# Side-chain replacements in a nanobody against a DUF2218 protein

The target was a DUF2218 domain-containing protein from Gammaproteobacteria, possibly a single domain of it. Its site consisted mainly of helices, with adjoining loops, and mixed nonpolar, polar and charged side chains. All structures and binding effects described here were computed, and none was measured.

Target sequence: MSVSSVRIATQDPSRLIRRLCKHWAHKYPVSFDERQGEIQLALGHCLLQAGDGLLDVRLQASDAGQASFFRQVVAEHLQRMAGGETLDFAWRDDEAGIASGEGKD

Starting nanobody sequence: QVQLVESGGGLVQAGGSLRLSCAASGFRESITFMAWFRRAPGKEREFVAAIVLSTGTTYYADSVKGRFTISRDHAKNTVSLQMNSLRPEDTAVYYCAAFVYKKTGSGENLFDDYWGQGTRVTVSA

A model of the two together, with the target as the first chain:
């Protein structure tokens, strides 16, 4: 199990959650609200969390090779859904699913 | 209409090789990625390999890395999966997928994923 995570600066994280989740809802199990989203894709499990000007994304895939493709797919979807806003993707690859999102920075 | 046709499946002994092919037709938009997935009996569909058609960048599941090679063919929107050193655990139905960028009438950009019907690969011990 490979875990990838990223914190994305964005003006409207809830809108990105909504658009991404609605996009995949016709094919995959999806649940979401204004602050979080969850999508079970063929490539793995995608978790989204809205913060103040931030979108936290966590991807879970069965191995590192699948995780690489999963990151590419999710990043391209989010960038296209951001309209004119340029998103910065600095992915972190964590084997143990360690998300350092305890609000230290 | 949009069509993905897989071929090349069959029965092979462990240690053998097979070459799968997938041809995509009927697409008005450019295909961004093409990929192979597989489903073994009683298991969930799992990723095998993918390629970015414009750049040739490839991705592999860890279980097939070094044994399988995805490549673009000269024919438009056609990819191959060369499967070497096959093992009984590679037995599955192999599906081709195409990920396509679409523009909507509202200017909204959507990816859509299309799937073939699959080709069966059986690897005997």
């Amino acid at each position: 199990m490979s875990v990838s995570s990223v914190r994305i600066a964005t003006q409207d994280p809830s809108r990105l959650i909504r658009r991404l989740c609605k996009h995949w809802a016709h094919k995959y199990p999806v649940s979401f609200d204004e602050r979080q989203g969850e999508i079970q894709l063929a490539l793995g499990h995608c978790l989204l969390q809205a913060g103040d000007g931030l979108l936290d994304v966590r991807l879970q895939a069965s191995d590192a090779g699948q995780a690489s493709f999963f990151r590419q797919v999710v990043a391209e979807h989010l960038q296209r859904m951001a309209g004119g806003e340029t998103l910065d993707f600095a992915w972190r690859d964590d084997e143990a699913g360690i998300a350092s999102g305890e609000g230290k920075d | 209409q949009v069509q993905l046709v897989e071929s090349g499946g069959g029965l092979v002994q462990a240690g053998g090789s097979l070459r799968l092919s997938c041809a995509a037709s009927g697409f008005r938009e450019s295909i961004t990625f093409m990929a192979w997935f597989r489903r073994a009996p009683g298991k969930e569909r799992e990723f095998v390999a993918a390629i970015v058609l414009s750049t040739g960048t490839t991705y592999y599941a860890d279980s097939v890395k070094g044994r399988f090679t995805i490549s673009r063919d000269h024919a438009k929107n056609t990819v191959s999966l060369q499967m070497n050193s096959l093992r009984p655990e590679d037995t599955a139905v192999y599906y081709c997928a195409a990920f396509v960028y679409k523009k909507t009438g509202s200017g909204e950009n959507l990816f859509d994923d299309y799937w073939g019907q699959g080709t069966r690969v059986t690897v005997s011990a």

Numbering ran sequentially along each chain and followed no antibody scheme. Initially, the nanobody's framework and first two binding loops, CDR1 and CDR2, surrounded target F69, while CDR3 reached target residues including R19, H23, K27 and R80. Each candidate was made from the running best and compared with it.

## Y101L and L110Q

The CDR3 replacements Y101L and L110Q were predicted to diminish binding sharply. Binder Y101 had rested against target R80, whereas binder L110 had no steady partner. The candidate could not be placed reliably on the target, so neither replacement could be singled out, and the starting design remained the running best.

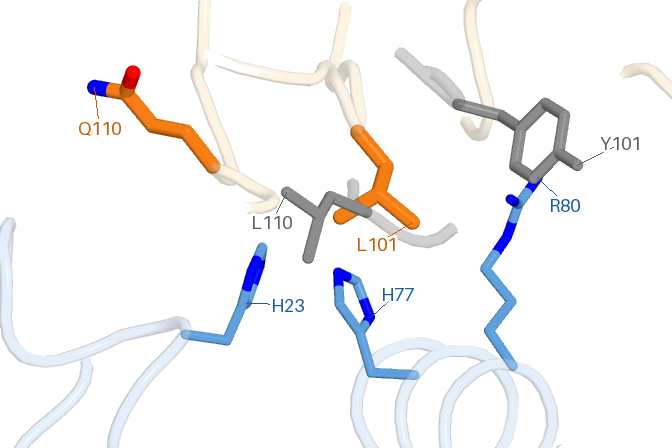
Y101L and L110Q are shown with old side chains in gray, new ones in orange, and target H23, H77 and R80 in blue. In every panel, a dashed line is a polar contact in that particular model; some don't hold up in repeat predictions, and the text doesn't count them.

## Y59N and D112L

Combining Y59N in CDR2 with D112L in CDR3 was expected to hurt greatly. Binder Y59 had covered target S68 and F69, and binder D112 had formed a salt bridge with target K27. No dependable binding geometry emerged, plausibly because asparagine lacked the aromatic surface, leucine lacked the charge, or both. Neither was kept.

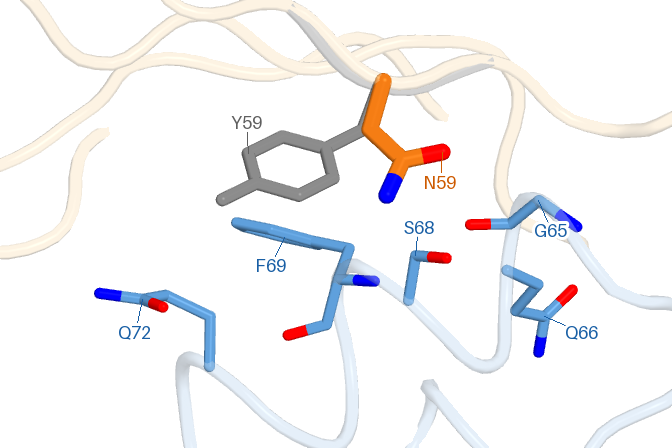
Y59N is overlaid on the earlier pose near target G65, Q66, S68, F69 and Q72.

## V52R and N109P

V52R in CDR2 and N109P in CDR3 were predicted to boost binding, and both entered the running best. Binder V52 had made no steady contact, but the longer, positively charged arginine formed a salt bridge with target E76. Proline lay against target R80, as asparagine had. The new charge pair offered a likely explanation, although proline might also have helped by stiffening the loop.

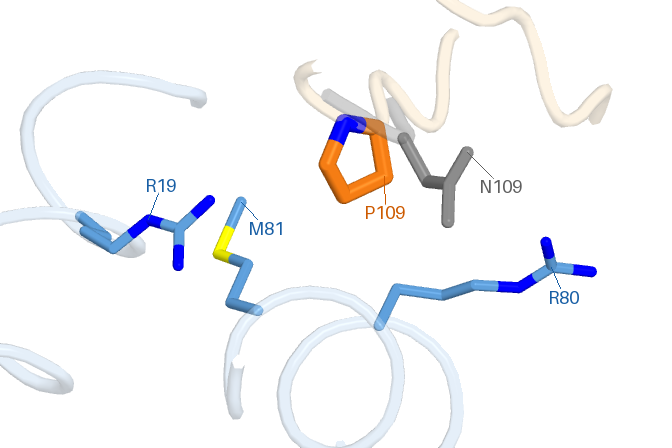
N109P is shown beside target R19, R80 and M81.

## F99I and F111V

The candidate carrying F99I and F111V in CDR3 was expected to help binding and became the running best. Binder position 99 switched from target F69 to V73. At binder position 111, valine kept the backbone hydrogen bond to target H23 but lost that to H77, and its packing shifted from target V73 and H77 to H23 and H77.

Binder K102 gained a backbone hydrogen bond to target R80, although binder F33 and Y59 lost contact with target Q72. Smaller side chains may have let the loop settle more favorably, but their separate effects were unresolved.

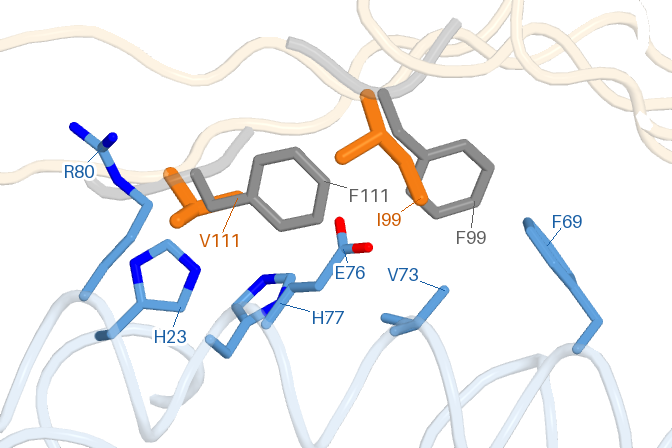
F111V and F99I appear among target H23, F69, V73, E76, H77 and R80.

## Y101E and D112W

Together, Y101E and D112W in CDR3 were predicted to diminish binding severely and were discarded. Binder Y101 had hydrogen-bonded to target E76 and touched target R80, while binder D112 had paired with target K27. The new complex was too uncertain to interpret. Placing an acid near target E76 and removing a salt bridge were both plausible costs.

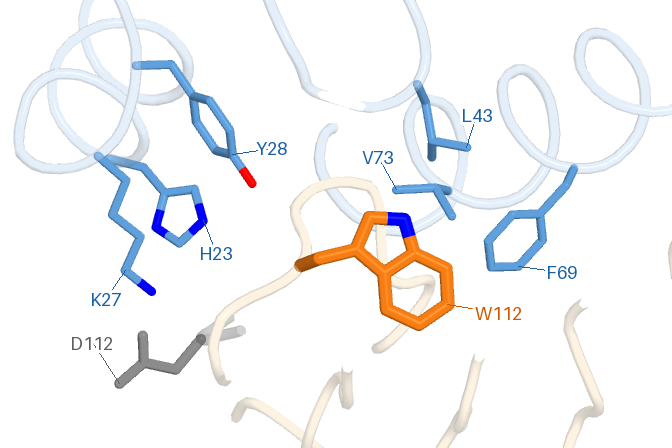
D112W is overlaid on the earlier pose with target H23, K27, Y28, L43, F69 and V73.

## Y59G and V111I

Y59G in CDR2, paired with V111I in CDR3, was expected to hurt substantially, and the running best stood. Glycine removed the ring that had met target S68 and F69. Isoleucine enlarged a side chain lying against target H23 and H77, though phenylalanine had fitted there earlier. Lost aromatic packing seemed the simpler explanation, but no reliable placement was available to support it.

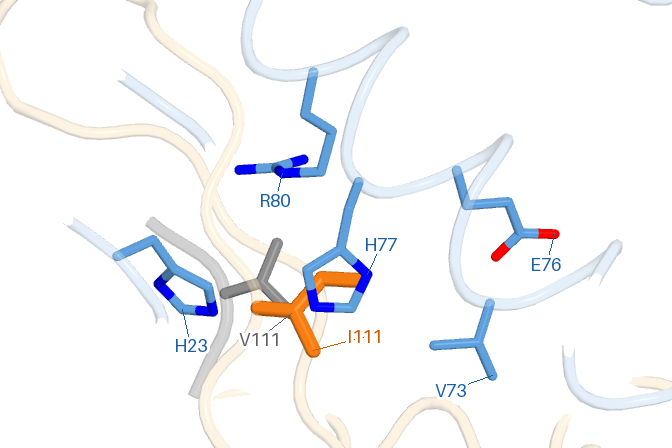
V111I is superimposed on the earlier pose beside target H23, V73, E76, H77 and R80.

## Y101L and P109Y

The CDR3 pair Y101L and P109Y was predicted to diminish binding and was not retained. Leucine contacted target E76, H77 and R80 but could not reproduce tyrosine's hydrogen bond to E76. Binder Y109 still met target R80. Elsewhere, binder K102 lost its backbone hydrogen bond to target R80, and binder D113 its salt bridge with target K27. Added packing apparently did not offset these polar losses.

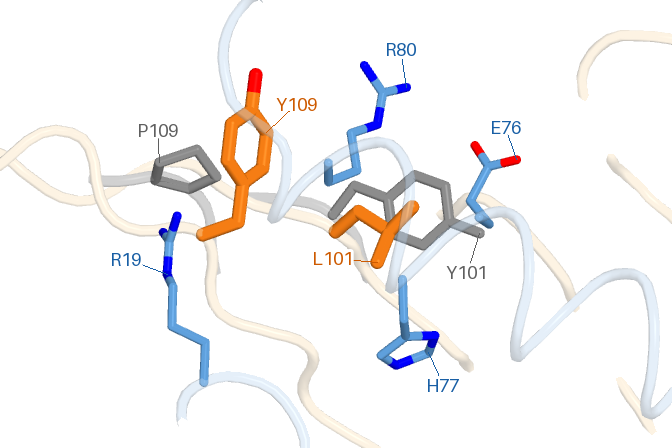
P109Y and Y101L are shown with target R19, E76, H77 and R80.

## F33L and Y101A

With F33L in CDR1 and Y101A in CDR3, predicted binding diminished markedly, so both were dropped. Binder F33 had lain against target F69 and E76, and binder Y101 had engaged target E76 and R80. The candidate had no well-defined position on the target, perhaps because two rings flanking target E76 were removed at once.

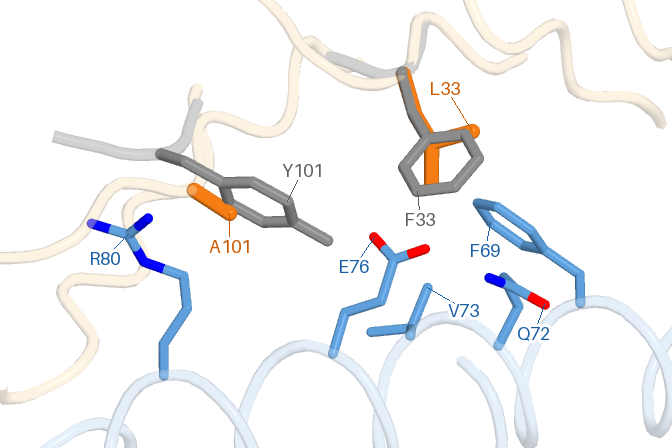
F33L and Y101A are overlaid on the earlier pose near target F69, Q72, V73, E76 and R80.

## R52S and D113N

R52S in CDR2 and D113N in CDR3 were expected to hurt badly and were set aside. Binder R52 had formed a salt bridge with target E76, while binder D113 had paired with target K27 and hydrogen-bonded to target Y28. Neutralizing both side chains probably sacrificed charge complementarity, although the new contacts could not be established.

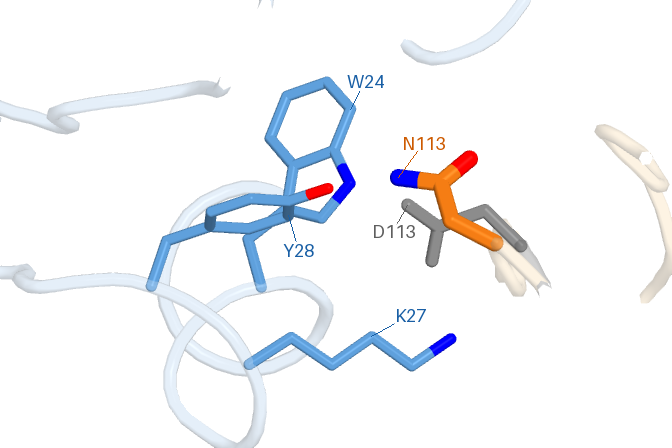
D113N is superimposed on the earlier pose with target W24, K27 and Y28.

## R52E and E108D

Introducing R52E in CDR2 and E108D in CDR3 was predicted to diminish binding, leaving the running best unchanged. The shorter acid at binder position 108 preserved the salt bridge with target R19. Binder E52, however, put a negative charge near target E76, turning an attraction into a likely repulsion. Binder K102 also lost its backbone hydrogen bond to target R80.

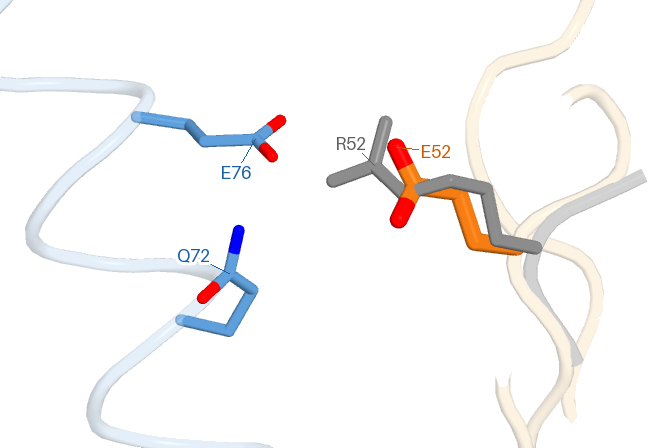
R52E is shown beside target Q72 and E76.

## T32G and D113Y

The replacements T32G in CDR1 and D113Y in CDR3 were expected to hurt considerably, and neither was carried forward. Binder T32 had only grazed target E76, whereas binder D113 had made polar bonds with target K27 and Y28. No trustworthy complex resulted. Exchanging the acid for a bulky ring was a plausible cause, though glycine could also have loosened CDR1.

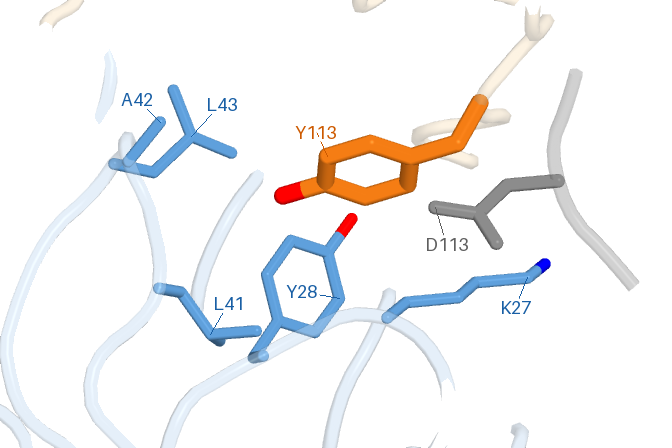
D113Y appears with target K27, Y28, L41, A42 and L43.

## T32I and I99W

T32I in CDR1 and I99W in CDR3 were predicted to boost binding strongly, and this candidate became the running best. Isoleucine rested against target E76, which threonine had scarcely reached. Tryptophan spanned target F69 and V73, where phenylalanine had met only the former and isoleucine only the latter.

Binder F33 gained contact with target Q72 and V73, and binder A35 with target F69, while binder D62 lost a hydrogen bond to the backbone of target A64. Fuller coverage of the nonpolar patch probably contributed, although neither replacement was tested alone.

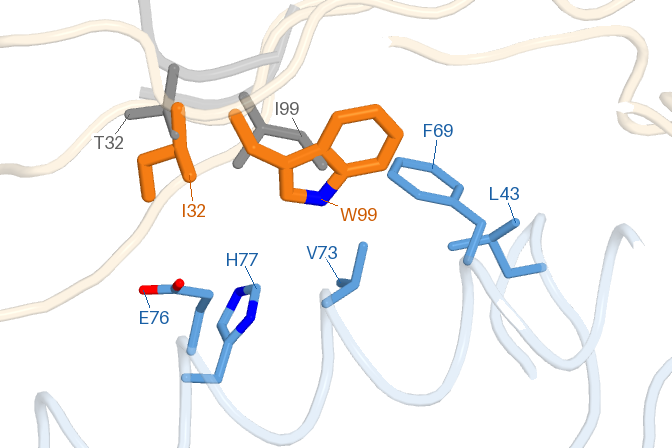
I99W and T32I are shown among target L43, F69, V73, E76 and H77.

## Y59M and V111T

Pairing Y59M in CDR2 with V111T in CDR3 was expected to hurt greatly, so the pair was discarded. Methionine retained tyrosine's contacts with target S68, F69 and Q72. Threonine kept the backbone hydrogen bonds to target H23 and H77 but lost valine's packing against target E76 and R80. Binder F37 and F47 also lost contact with target A42 and L43, respectively, suggesting a looser fit beyond the replaced residues.

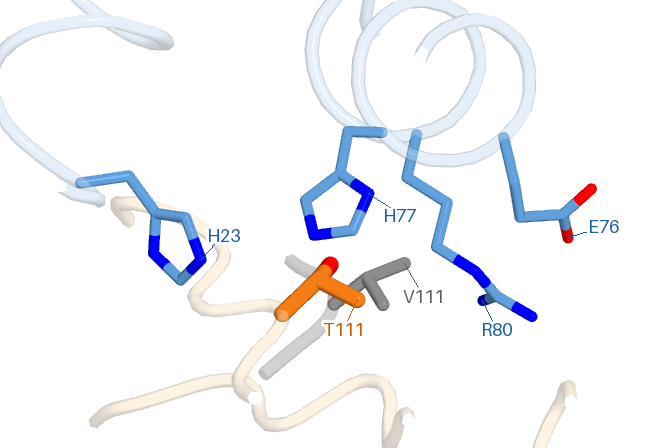
V111T is shown near target H23, E76, H77 and R80.

## R52D and Y101R

R52D in CDR2 and Y101R in CDR3 left predicted binding about the same and were not adopted. Binder position 52 lost its hydrogen bond to target Q72 and its salt bridge with target E76. Binder R101 formed its own salt bridge with that glutamate while still touching target R80. The positive charge had in effect moved between loops, which may have balanced the loss.

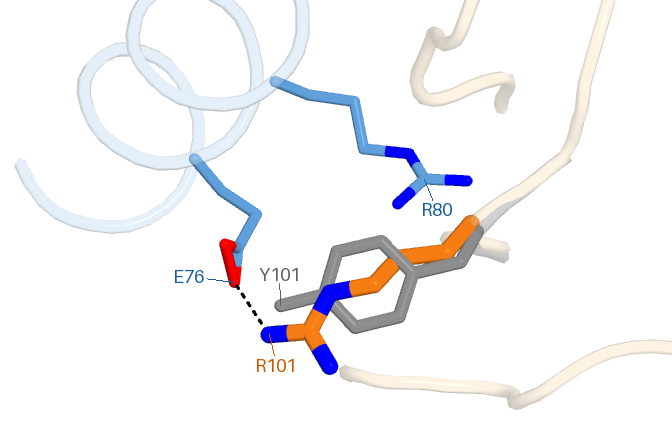
Y101R appears beside target E76 and R80.

## L110Y and D113I

In CDR3, L110Y and D113I were predicted to diminish binding steeply, and the running best was retained. Tyrosine lay against target H23, which leucine had only brushed. Isoleucine kept the backbone hydrogen bond to target K27 and touched target Y28, but lost aspartate's salt bridge and hydrogen bond to them, respectively. These losses, with reduced packing by binder V111, probably outweighed any gain.

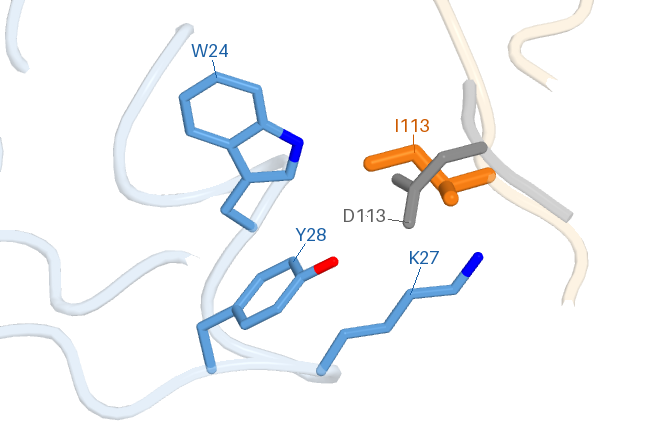
D113I is shown with target W24, K27 and Y28.

## L53W and D113E

L53W in CDR2 and D113E in CDR3 were expected to make little difference and were not kept. Neither residue at binder position 53 steadily contacted the target. Glutamate preserved the backbone hydrogen bond to target K27 and the hydrogen bond to target Y28, and it packed against both. This may have compensated for the lost salt bridge.

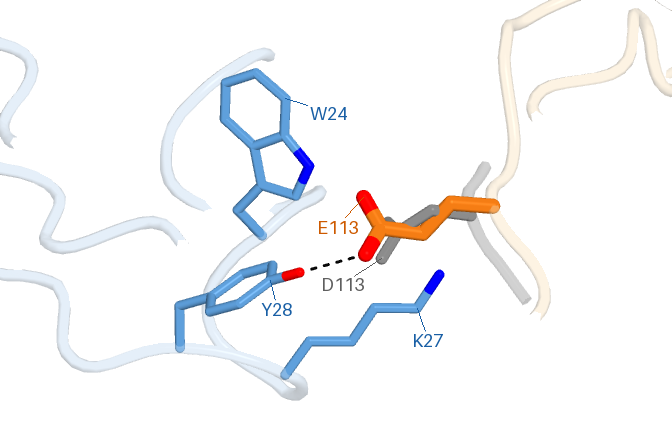
D113E appears alongside target W24, K27 and Y28.

## T32I, V52R, F99W, N109P and F111V combined

The overall best design carried these five replacements and was predicted to bind far better than the starting nanobody, with a confidently modelled interface.

Final sequence: QVQLVESGGGLVQAGGSLRLSCAASGFRESIIFMAWFRRAPGKEREFVAAIRLSTGTTYYADSVKGRFTISRDHAKNTVSLQMNSLRPEDTAVYYCAAWVYKKTGSGEPLVDDYWGQGTRVTVSA

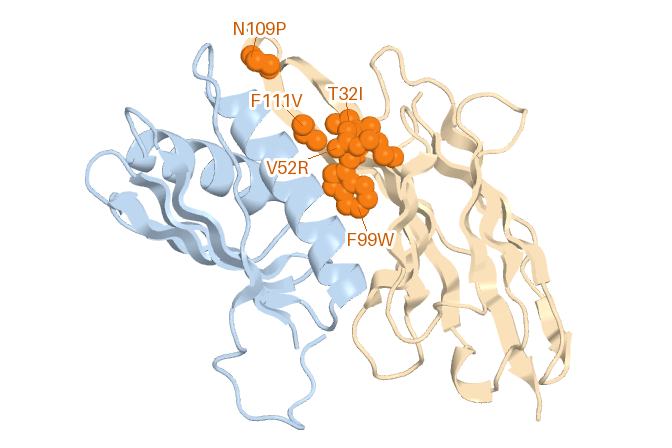
The whole final complex shows the target in pale blue, the binder in pale orange, and side chains that differ from the start as orange spheres.

The predictions favored broad nonpolar coverage around target F69 and V73, supplied by binder F33, F47, Y59 and W99, with binder I32 against target E76. They also favored a positive partner for target E76: binder R52 served alongside the hydrogen-bonding Y101, and arginine at binder position 101 appeared able to substitute.

Along CDR3, the preferred design placed proline at 109 against target R80 and a compact, nonpolar valine at 111 against target H77. Acids at binder positions 108, 112 and 113 faced target R19 and K27, and position 113 appeared to accept either acid with the hydrogen bond to target Y28 intact.

Because replacements came in pairs, individual preferences remained inferences. Within that limit, the predictions argued against removing the rings at binder positions 33 and 59, putting small or aliphatic residues at 101, making 111 polar, giving up the acids at 112 and 113, or bringing an uncompensated negative charge close to target E76.